Engineer: A tyrosine on one of the target's helices stands out at this site, among several charged residues. What are we working with?

Analyst: The target is a MaoC family dehydratase from Clostridium, possibly a single domain, and the binder is an antibody Fv. Every structure and outcome here is computed, not measured.

Engineer: The target sequence is MKININDMAYVNKEISEYDIDMFAKITGDYNKIHFNKEYSDKLIFKDRVAHGMLTASLISTVLGTKLPGEGCILLSINSKFIKPVYIGDKIKAIVRVKEIIYDSNKVIFETFCKNQQDCLVMTGEAVVKYRVK

The starting design, numbered sequentially along each chain, is VH: DVQLQESGPSLVKPSQTLSLTCSVTGDSITNHYNSWIRKFPGNRLEYMGYVRPDGYTYYNPSLKSRISITRDTSKNQYYLDLNSVTTEDTATYYCANRRLRYWGQGTLVTVSA VL: DIVLTQSPATLSVTPGNSVSLSCRASQSIIKALHWYQQKSHESPRLLIKFASELLSGIPSRFSGSGSGTDFTLSINSVETEDFGMYFCQQGLKTPYTFGGGTKLEIK

Predicted starting complex, target first:
């Protein structure tokens, strides 16, 4: 596989009510901020907020299906959640190659998620291990 | 109990703006997505758009730039404006909230010269 | 846009018998499919959300099933108040879309 510095890939996903409910069922994360509008307002949010980790999970989709793609192993991820994500938001999850470590077959990616208003909702970094075969 | 009621003209001339009001009782419109849906003759339903609690609006692309959804939180009302109507906009218009859990009674709007 | 195709267009049934209504999506909507009933001169009434979750206050003779592209609304032992139009609606992606409806009428 040929990977170059500044190579980029992305996926798009609209966040639905179903996505939030299913993420909660899978993870057990039924925090009121994701389900109770009144509670979310007390924490400065305008509505039910999608799990930050649901948004961040889209980075795993890009890494595993686009760049580097199949066969890669996610070793680490960090995420800074900048803006809330609400039901109906259309999220673009982006990865960009920052550094390639040839000795250990690792790639360091910068990661970003933006909403339909082109506002950054998440930024971070991911390290993956890829196979040379 | 949440109740929604549509109001506005029942007859609109072509090229004019169709303007409807949804009056909501039993809950604040700032708590939920507030939607407009219409039902054409022949039972075809169309989701027109919504305004969500933070004021962000979504419009069905099929309506392009003709549609506007606004609200007045002090009156607990939200509104539909549909510009440049034609006879093809003749339909029963519904307001609905809580992800279409609660619906108004519907109001028939006829577009005719 | 995601197209929902309902069949049959009309279903005639004698009260007491059971029926199944079909909704097919043009692409997978997982379980983001909702069912509505609309009786004559009334607004739509939400019966089932997420394919199979029956709303509070809806009679237990109603049930829903399916995932992906194929969905079914079942009415066990139809009652006279059940006659009317039934619509499916997908809530996965905007624009949200409705099926063309199935009319349930007395045989």
């Amino acid at each position: 596989m040929k990977i170059n510095i500044n190579d980029m890939a992305y996926v798009n996903k609209e966040i639905s009510e179903y996505d939030i409910d299913m993420f909660a069922k899978i993870t057990g994360d039924y925090n009121k901020i994701h389900f109770n509008k009144e509670y979310s307002d007390k924490l400065i949010f305008k509505d039910r907020v999608a799990h930050g980790m649901l948004t961040a999970s889209l980075i795993s989709t890009v890494l595993g299906t686009k760049l580097p793609g199949e066969g890669c192993i996610l070793l680490s991820i960090n995420s800074k959640f900048i803006k809330p994500v609400y039901i109906g938001d259309k999220i673009k999850a982006i990865v960009r190659v920052k550094e390639i470590i040839y000795d250990s077959n690792k790639v360091i990616f910068e990661t970003f998620c933006k909403n339909q208003q082109d506002c950054l909702v998440m930024t971070g970094e991911a390290v993956v291990k890829y196979r040379v075969k | 109990d949440v109740q929604l009621q549509e109001s506005g003209p029942s007859l609109v001339k072509p090229s004019q703006t169709l303007s409807l009001t949804c009056s909501v009782t039993g809950d604040s419109i700032t708590n939920h997505y507030n939607s407009w849906i219409r039902k054409f003759p022949g039972n075809r339903l169309e989701y027109m758009g919504y305004v969500r609690p933070d004021g962000y609006t979504y419009y069905n692309p099929s309506l392009k730039s003709r549609i506007s959804i606004t609200r007045d939180t002090s009156k607990n009302q939200y509104y539909l404006d549909l510009n440049s109507v034609t006879t093809e906009d003749t339909a029963t218009y519904y307001c609905a909230n809580r992800r279409l859990r609660y619906w108004g009674q519907g109001t028939l709007v006829t577009v005719s010269a | 846009d995601i197209v929902l195709t309902q069949s049959p267009a009309t279903l005639s049934v004698t009260p007491g018998n059971s029926v199944s209504l079909s909704c097919r999506a043009s692409q997978s909507i997982i379980k983001a499919l909702h069912w509505y009933q609309q009786k004559s001169h009334e607004s739509p009434r939400l019966l089932i959300k997420f394919a199979s979750e029956l709303l509070s206050g809806i009679p237990s003779r109603f049930s829903g099933s399916g995932s992906g592209t194929d969905f079914t609304l079942s009415i066990n032992s139809v009652e006279t108040e059940d006659f009317g139009m039934y619509f499916c609606q997908q809530g996965l992606k905007t624009p949200y879309t409705f099926g063309g409806g199935t009319k349930l009428e007395i045989k």

The first trial changes VH T to W at position 30, VH P to N at 53 and VL K to I at 31. What do the old residues touch?

Analyst: VH T30 grazes target K37, VH P53 meets target D47, and VL K31 lies against that tyrosine, Y18. Predicted binding is much weaker. The variant has no reliable placement, so no single change can be blamed.

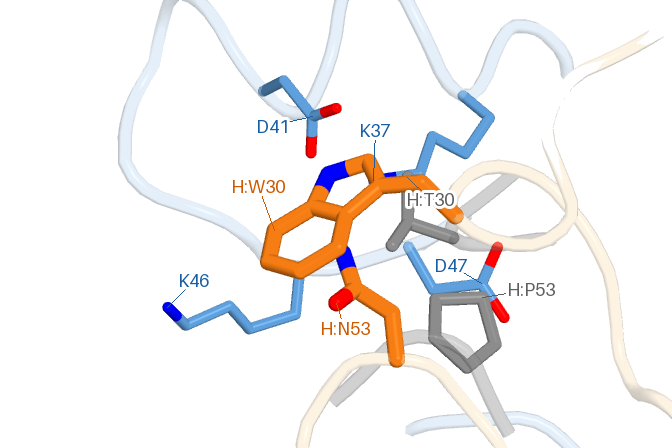
VH P53N and T30W near target K37, K46 and D47, with old side chains gray, new ones orange and target residues blue. In every panel, a dashed line is a polar contact in that particular model; the description keeps to bonds found in a majority of the models.

Engineer: What about VH Y to R at position 33, Y to K at 50 and Y to R at 56?

Analyst: VH Y33 rests on target I87 and hydrogen-bonds to its backbone, VH Y50 brushes I87 and G88, and VH Y56 meets Q116 and Q117. This underperforms badly in silico, with no dependable pose. Flexible, charged chains probably replace flat rings poorly here.

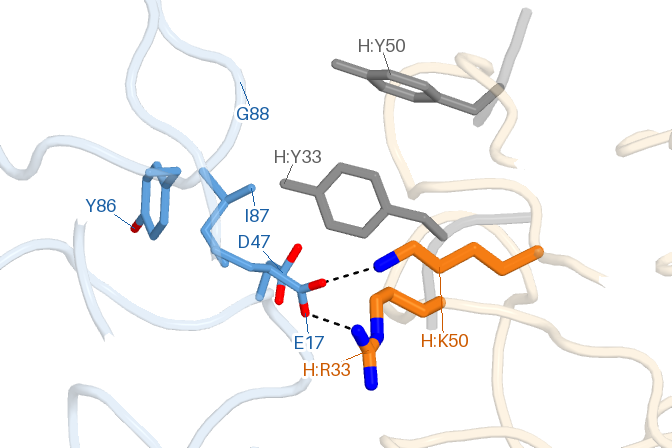
VH Y33R and Y50K near target Y86, I87 and G88.

Engineer: And VL K to I at position 31, L to K at 92 and K to Q at 93?

Analyst: The first leans on target Y18, the others skim E14, and VL L92 also reaches S16. The variant comes out far behind in the prediction. Its position is too uncertain to show why.

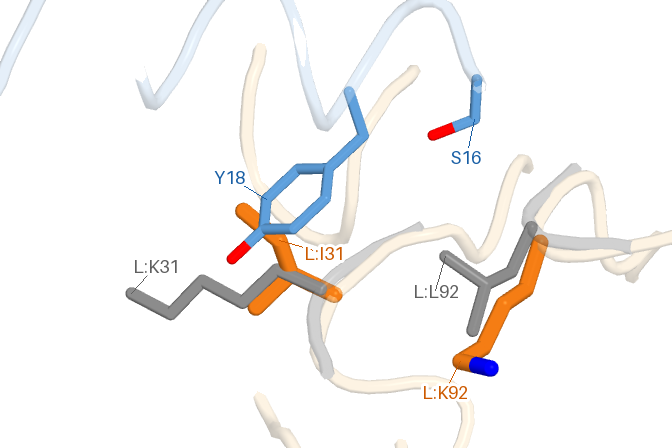
VL K31I and L92K near target S16 and Y18.

Engineer: Next are VH T to D at position 30, VL F to M at 50 and VL G to S at 91.

Analyst: VL F50 lies against target E17 and Y18, while VH T30 just reaches K37 and VL G91 just reaches S16. The set is predicted to be very harmful. No clear complex emerges, though losing the ring beside Y18 may matter.

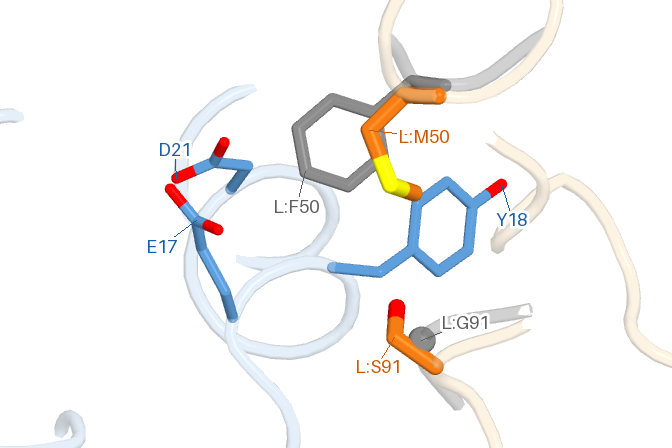
VL F50M and G91S near target E17, Y18 and D21.

Engineer: Suppose we take VH R to F at position 99, VL K to L at 31 and VL A to V at 32?

Analyst: VH R99 touches target I87 and forms a salt bridge with E17, but sits near the like-charged R48. Both VL residues contact Y18. This scores far below the working design and finds no settled pose. Branched side chains might crowd Y18.

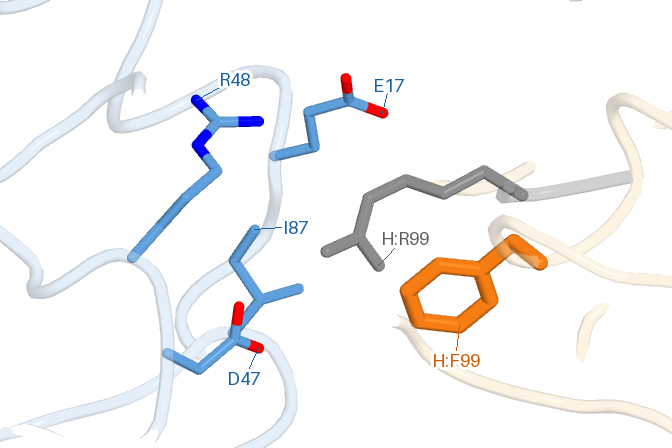
VH R99F near target E17, R48 and I87.

Engineer: How about VH R to L at position 52 with R to K at 99?

Analyst: VH R52 lies along target Y86 and pairs with D89, while VH R99 pairs with E17. Predicted binding is far weaker. The geometry is unresolved, but leucine cannot form the D89 salt bridge, a plausible cost.

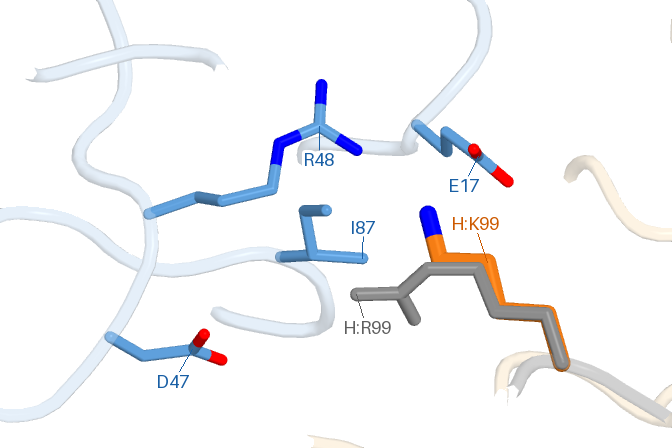
VH R99K near target E17, R48 and I87.

Engineer: Then VH Y to H at position 56, VL K to R at 31 and VL F to Y at 50?

Analyst: These positions cover target Q116 and Q117, Y18, and E17 and Y18, respectively. The variant underperforms heavily in silico. The changes look conservative, and there is no trustworthy pose to explain the drop.

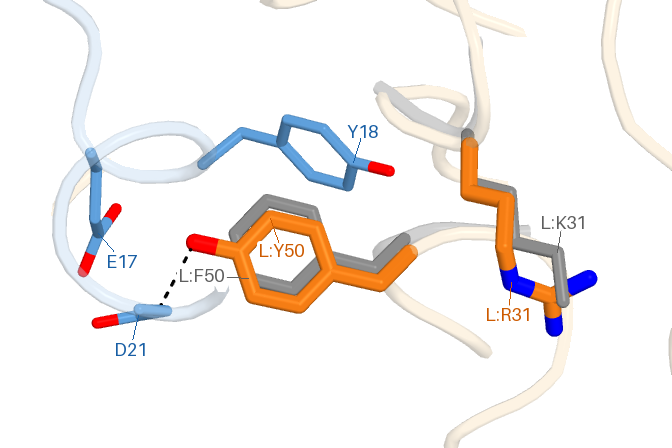
VL F50Y and K31R near target E17, Y18 and D21.

Engineer: What of VH Y to H at position 33, VH R to T at 99 and VL I to N at 30?

Analyst: VH Y33 holds target I87, VH R99 bridges to E17 near R48, and VL I30 touches Y18. This comes out ahead in the prediction and becomes the working design. VH H33 keeps the I87 contact and backbone hydrogen bond, and VL N30 still meets Y18. VH T99 touches E17 without a salt bridge, and VL E53 now sits near the like-charged target D21. Relieving repulsion from R48 may outweigh those costs, but the credit is shared.

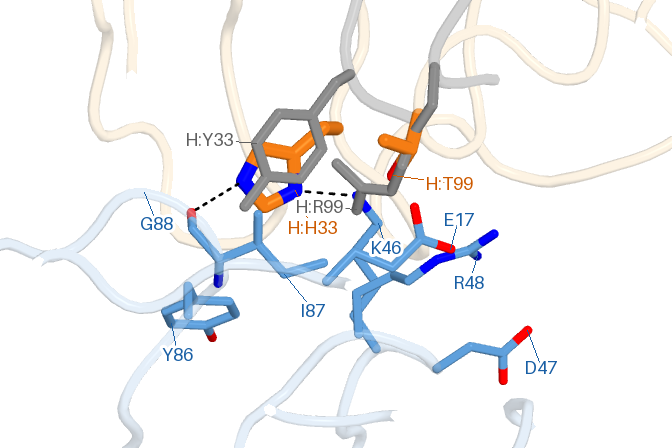
VH Y33H and R99T near target E17, D47, R48 and I87.

Engineer: From there, what about VH T to I at position 30, VL L to F at 92 and VL Y to M at 96?

Analyst: VH T30 now has no lasting contact. VL L92 skims target E14, S16 and Y18, and VL Y96 skims I87. The combination scores far below the working design, without a credible pose. Such light contacts do not explain it.

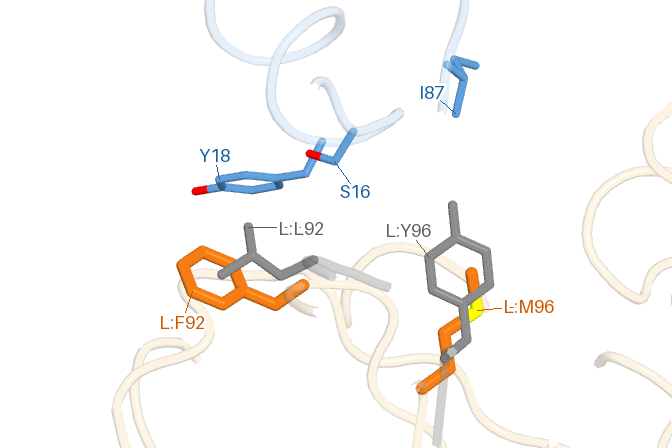
VL L92F and Y96M near target S16, Y18 and I87.

Engineer: And VH D to M at position 54, VH R to K at 98 and VL K to R at 93?

Analyst: VH D54 now rests on target Y86, VH R98 grazes D47, and VL K93 grazes E14. Together the changes are predicted to be very harmful. Placement becomes uncertain, perhaps because the loop beside Y86 is disturbed.

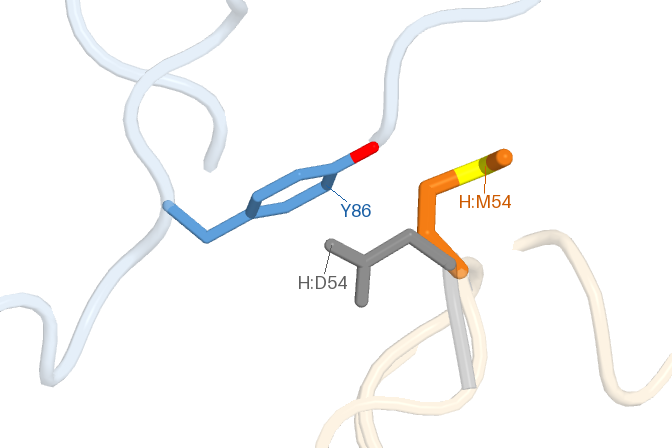
VH D54M beside target Y86.

Engineer: Consider VH H to R at position 32, P to S at 53 and Y to S at 56.

Analyst: In order, they contact target K46 and D47, Y86, and Q116 and Q117. The variant falls far behind in the prediction, with no firm pose. The serines may sacrifice both loop rigidity and contact surface.

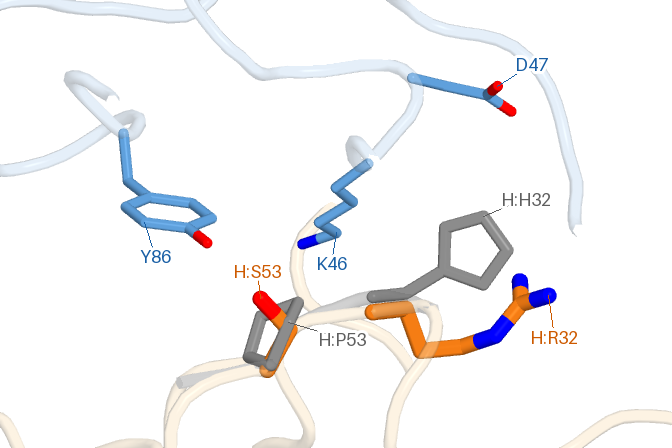
VH H32R and P53S near target K46, D47 and Y86.

Engineer: What happens with VH Y to R at position 56, VL N to D at 30 and VL K to I at 49?

Analyst: VH Y56 covers the target's Q116 and Q117, VL N30 meets Y18, and the framework residue VL K49 forms a salt bridge with E17. Predicted binding is much weaker, and the arrangement is unclear. Removing a positive charge and adding a negative one probably suits this acidic patch poorly.

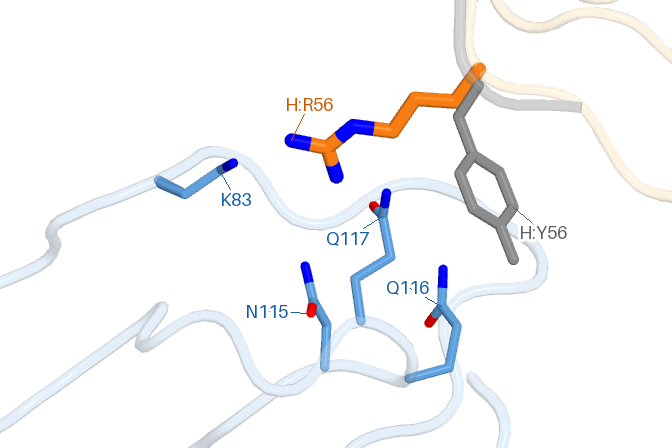
VH Y56R near target K83, Q116 and Q117.

Engineer: And VL K to G at position 31 with L to M at 55?

Analyst: VL K31 leans on target Y18, and VL L55 makes no consistent contact. The pair outperforms the working design in silico and is carried forward. VL G31 hydrogen-bonds to Y18 through its backbone, while VL M55 stays uninvolved. Dropping the side chain may let Y18 reach the main chain, although glycine is not tested alone.

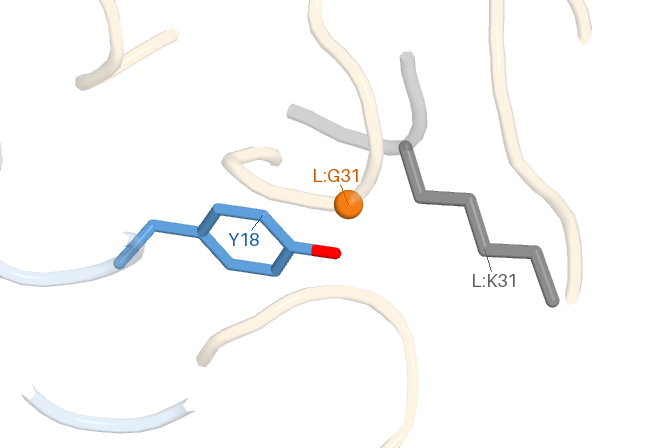
VL K31G beside target Y18.

Engineer: Now take VH H to L at position 32, VH R to G at 52 and VL Y to M at 96.

Analyst: VH H32 now only brushes target N36, F45 and D47. VH R52 holds Y86 and D89, and VL Y96 grazes I87. This underperforms severely in silico and cannot be placed reliably. Losing the arginine's contacts is a likely contributor.

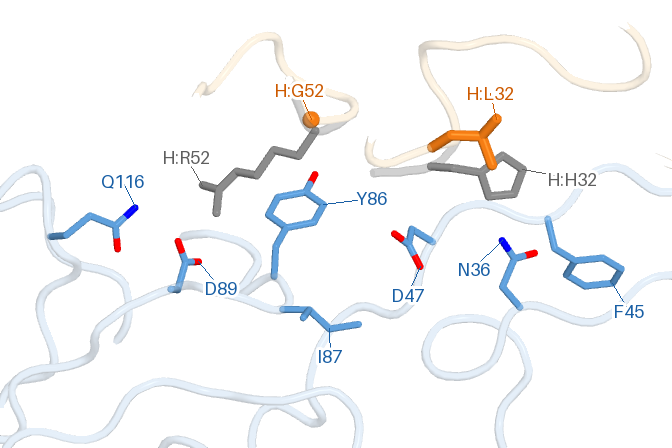
VH R52G and H32L near target F45, D47, Y86 and D89.

Engineer: What about VH T to S at position 30, H to V at 32 and Y to W at 50?

Analyst: VH T30 has no steady partner, VH H32 skims target N36, F45 and D47, and VH Y50 skims I87 and G88. The set is predicted to be helpful and becomes the working design. VH V32 settles against F45 and D47, VH W50 covers I87 and G88, and VH R98 gains F45, while VH S30 stays clear. VH H33 loses its packing against D47, and VH T99 loses E17. Better nonpolar fit probably outweighs those losses.

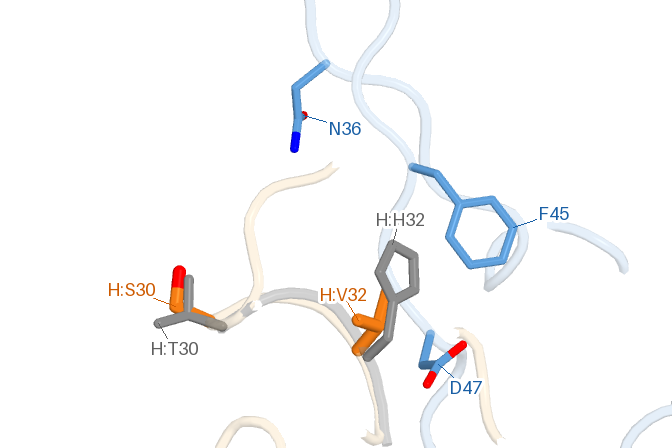
VH H32V and T30S near target N36, F45 and D47.

Engineer: Next come VH R to K at position 52, VL F to W at 50 and VL K to R at 93.

Analyst: VH R52 holds target Y86 and D89, VL F50 spans E17, Y18 and D21, and VL K93 grazes E14. Predicted binding is far weaker. Yet VH K52 keeps both partners, VL W50 adds a hydrogen bond to D21, and VH H33 gains Y86. However, VL R93 approaches the like-charged target K13, VH Y56 loses Q116, and VL E53 loses a salt bridge to K25 along with its repulsion from D21. The new repulsion and lost contacts may dominate.

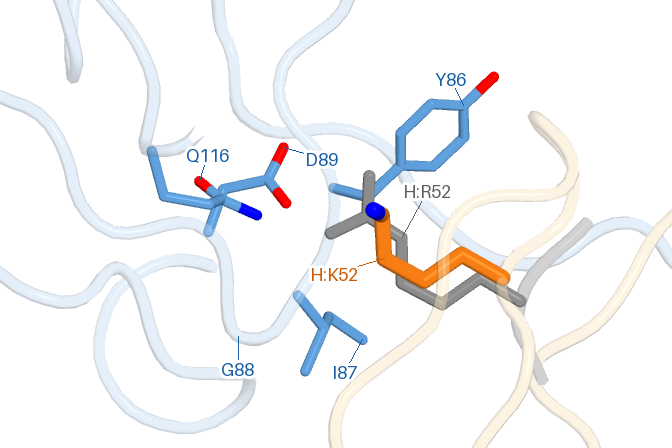
VH R52K near target Y86, D89 and Q116.

Engineer: And VH N to F at position 31, VH R to K at 52 and VL G to Y at 31?

Analyst: VH N31 touches target K46 and shares a backbone hydrogen bond with D47. VH R52 holds Y86 and D89, and VL G31 bonds to Y18. The variant scores far below the working design. VH F31 keeps the old contacts and adds I44, but VL Y31 trades the hydrogen bond for packing. VH K52 retains its partners, yet again VH H33 gains Y86 and VH Y56 loses Q116. Lysine may subtly shift this region, and the lost bond to Y18 may also count.

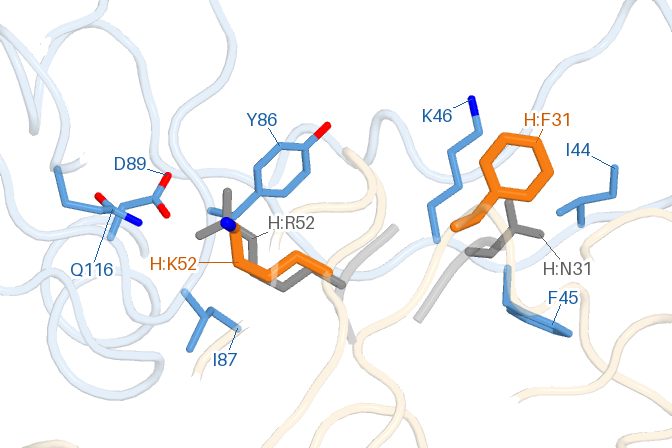
VH N31F and R52K near target I44, K46, Y86 and D89.

Engineer: Which design is best overall?

Analyst: The working design, which scores far above the start and has a confidently predicted interface. It carries VH S30, V32, H33, W50 and T99, with VL N30, G31 and M55.

Its sequence is VH: DVQLQESGPSLVKPSQTLSLTCSVTGDSISNVHNSWIRKFPGNRLEYMGWVRPDGYTYYNPSLKSRISITRDTSKNQYYLDLNSVTTEDTATYYCANRTLRYWGQGTLVTVSA VL: DIVLTQSPATLSVTPGNSVSLSCRASQSINGALHWYQQKSHESPRLLIKFASELMSGIPSRFSGSGSGTDFTLSINSVETEDFGMYFCQQGLKTPYTFGGGTKLEIK

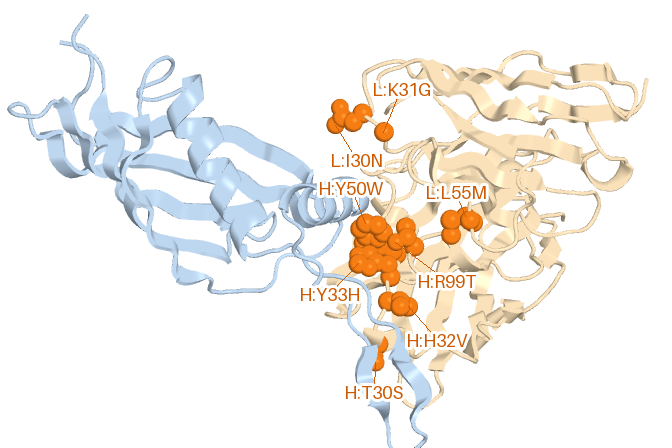
The whole final complex, with the target pale blue, the binder pale orange and side chains that differ from the start as orange spheres.

Engineer: So what does this target want from a binder?

Analyst: Around target Y18, the predictions favor small residues at VL 30 to 32, especially glycine at 31, with VL F50 alongside. Polar partners flank them: VL K49 for target E17, VL E53 for K25 and VL T94 for E14.

In VH, they favor H33 hydrogen-bonding to target D47 and the I87 backbone, W50 over I87 and G88, compact V32 against F45, and N31 bonding backbone to backbone with D47. VH R52 serves target Y86 and D89, with VH P53 and D54 also against Y86, and VH Y56 covers Q116 and Q117.

They argue against replacing VH R52 or Y56 or VL F50, against large side chains at VL 31, and against positive charge near target R48 or K13. Because the changes come in groups, each of these preferences remains an inference.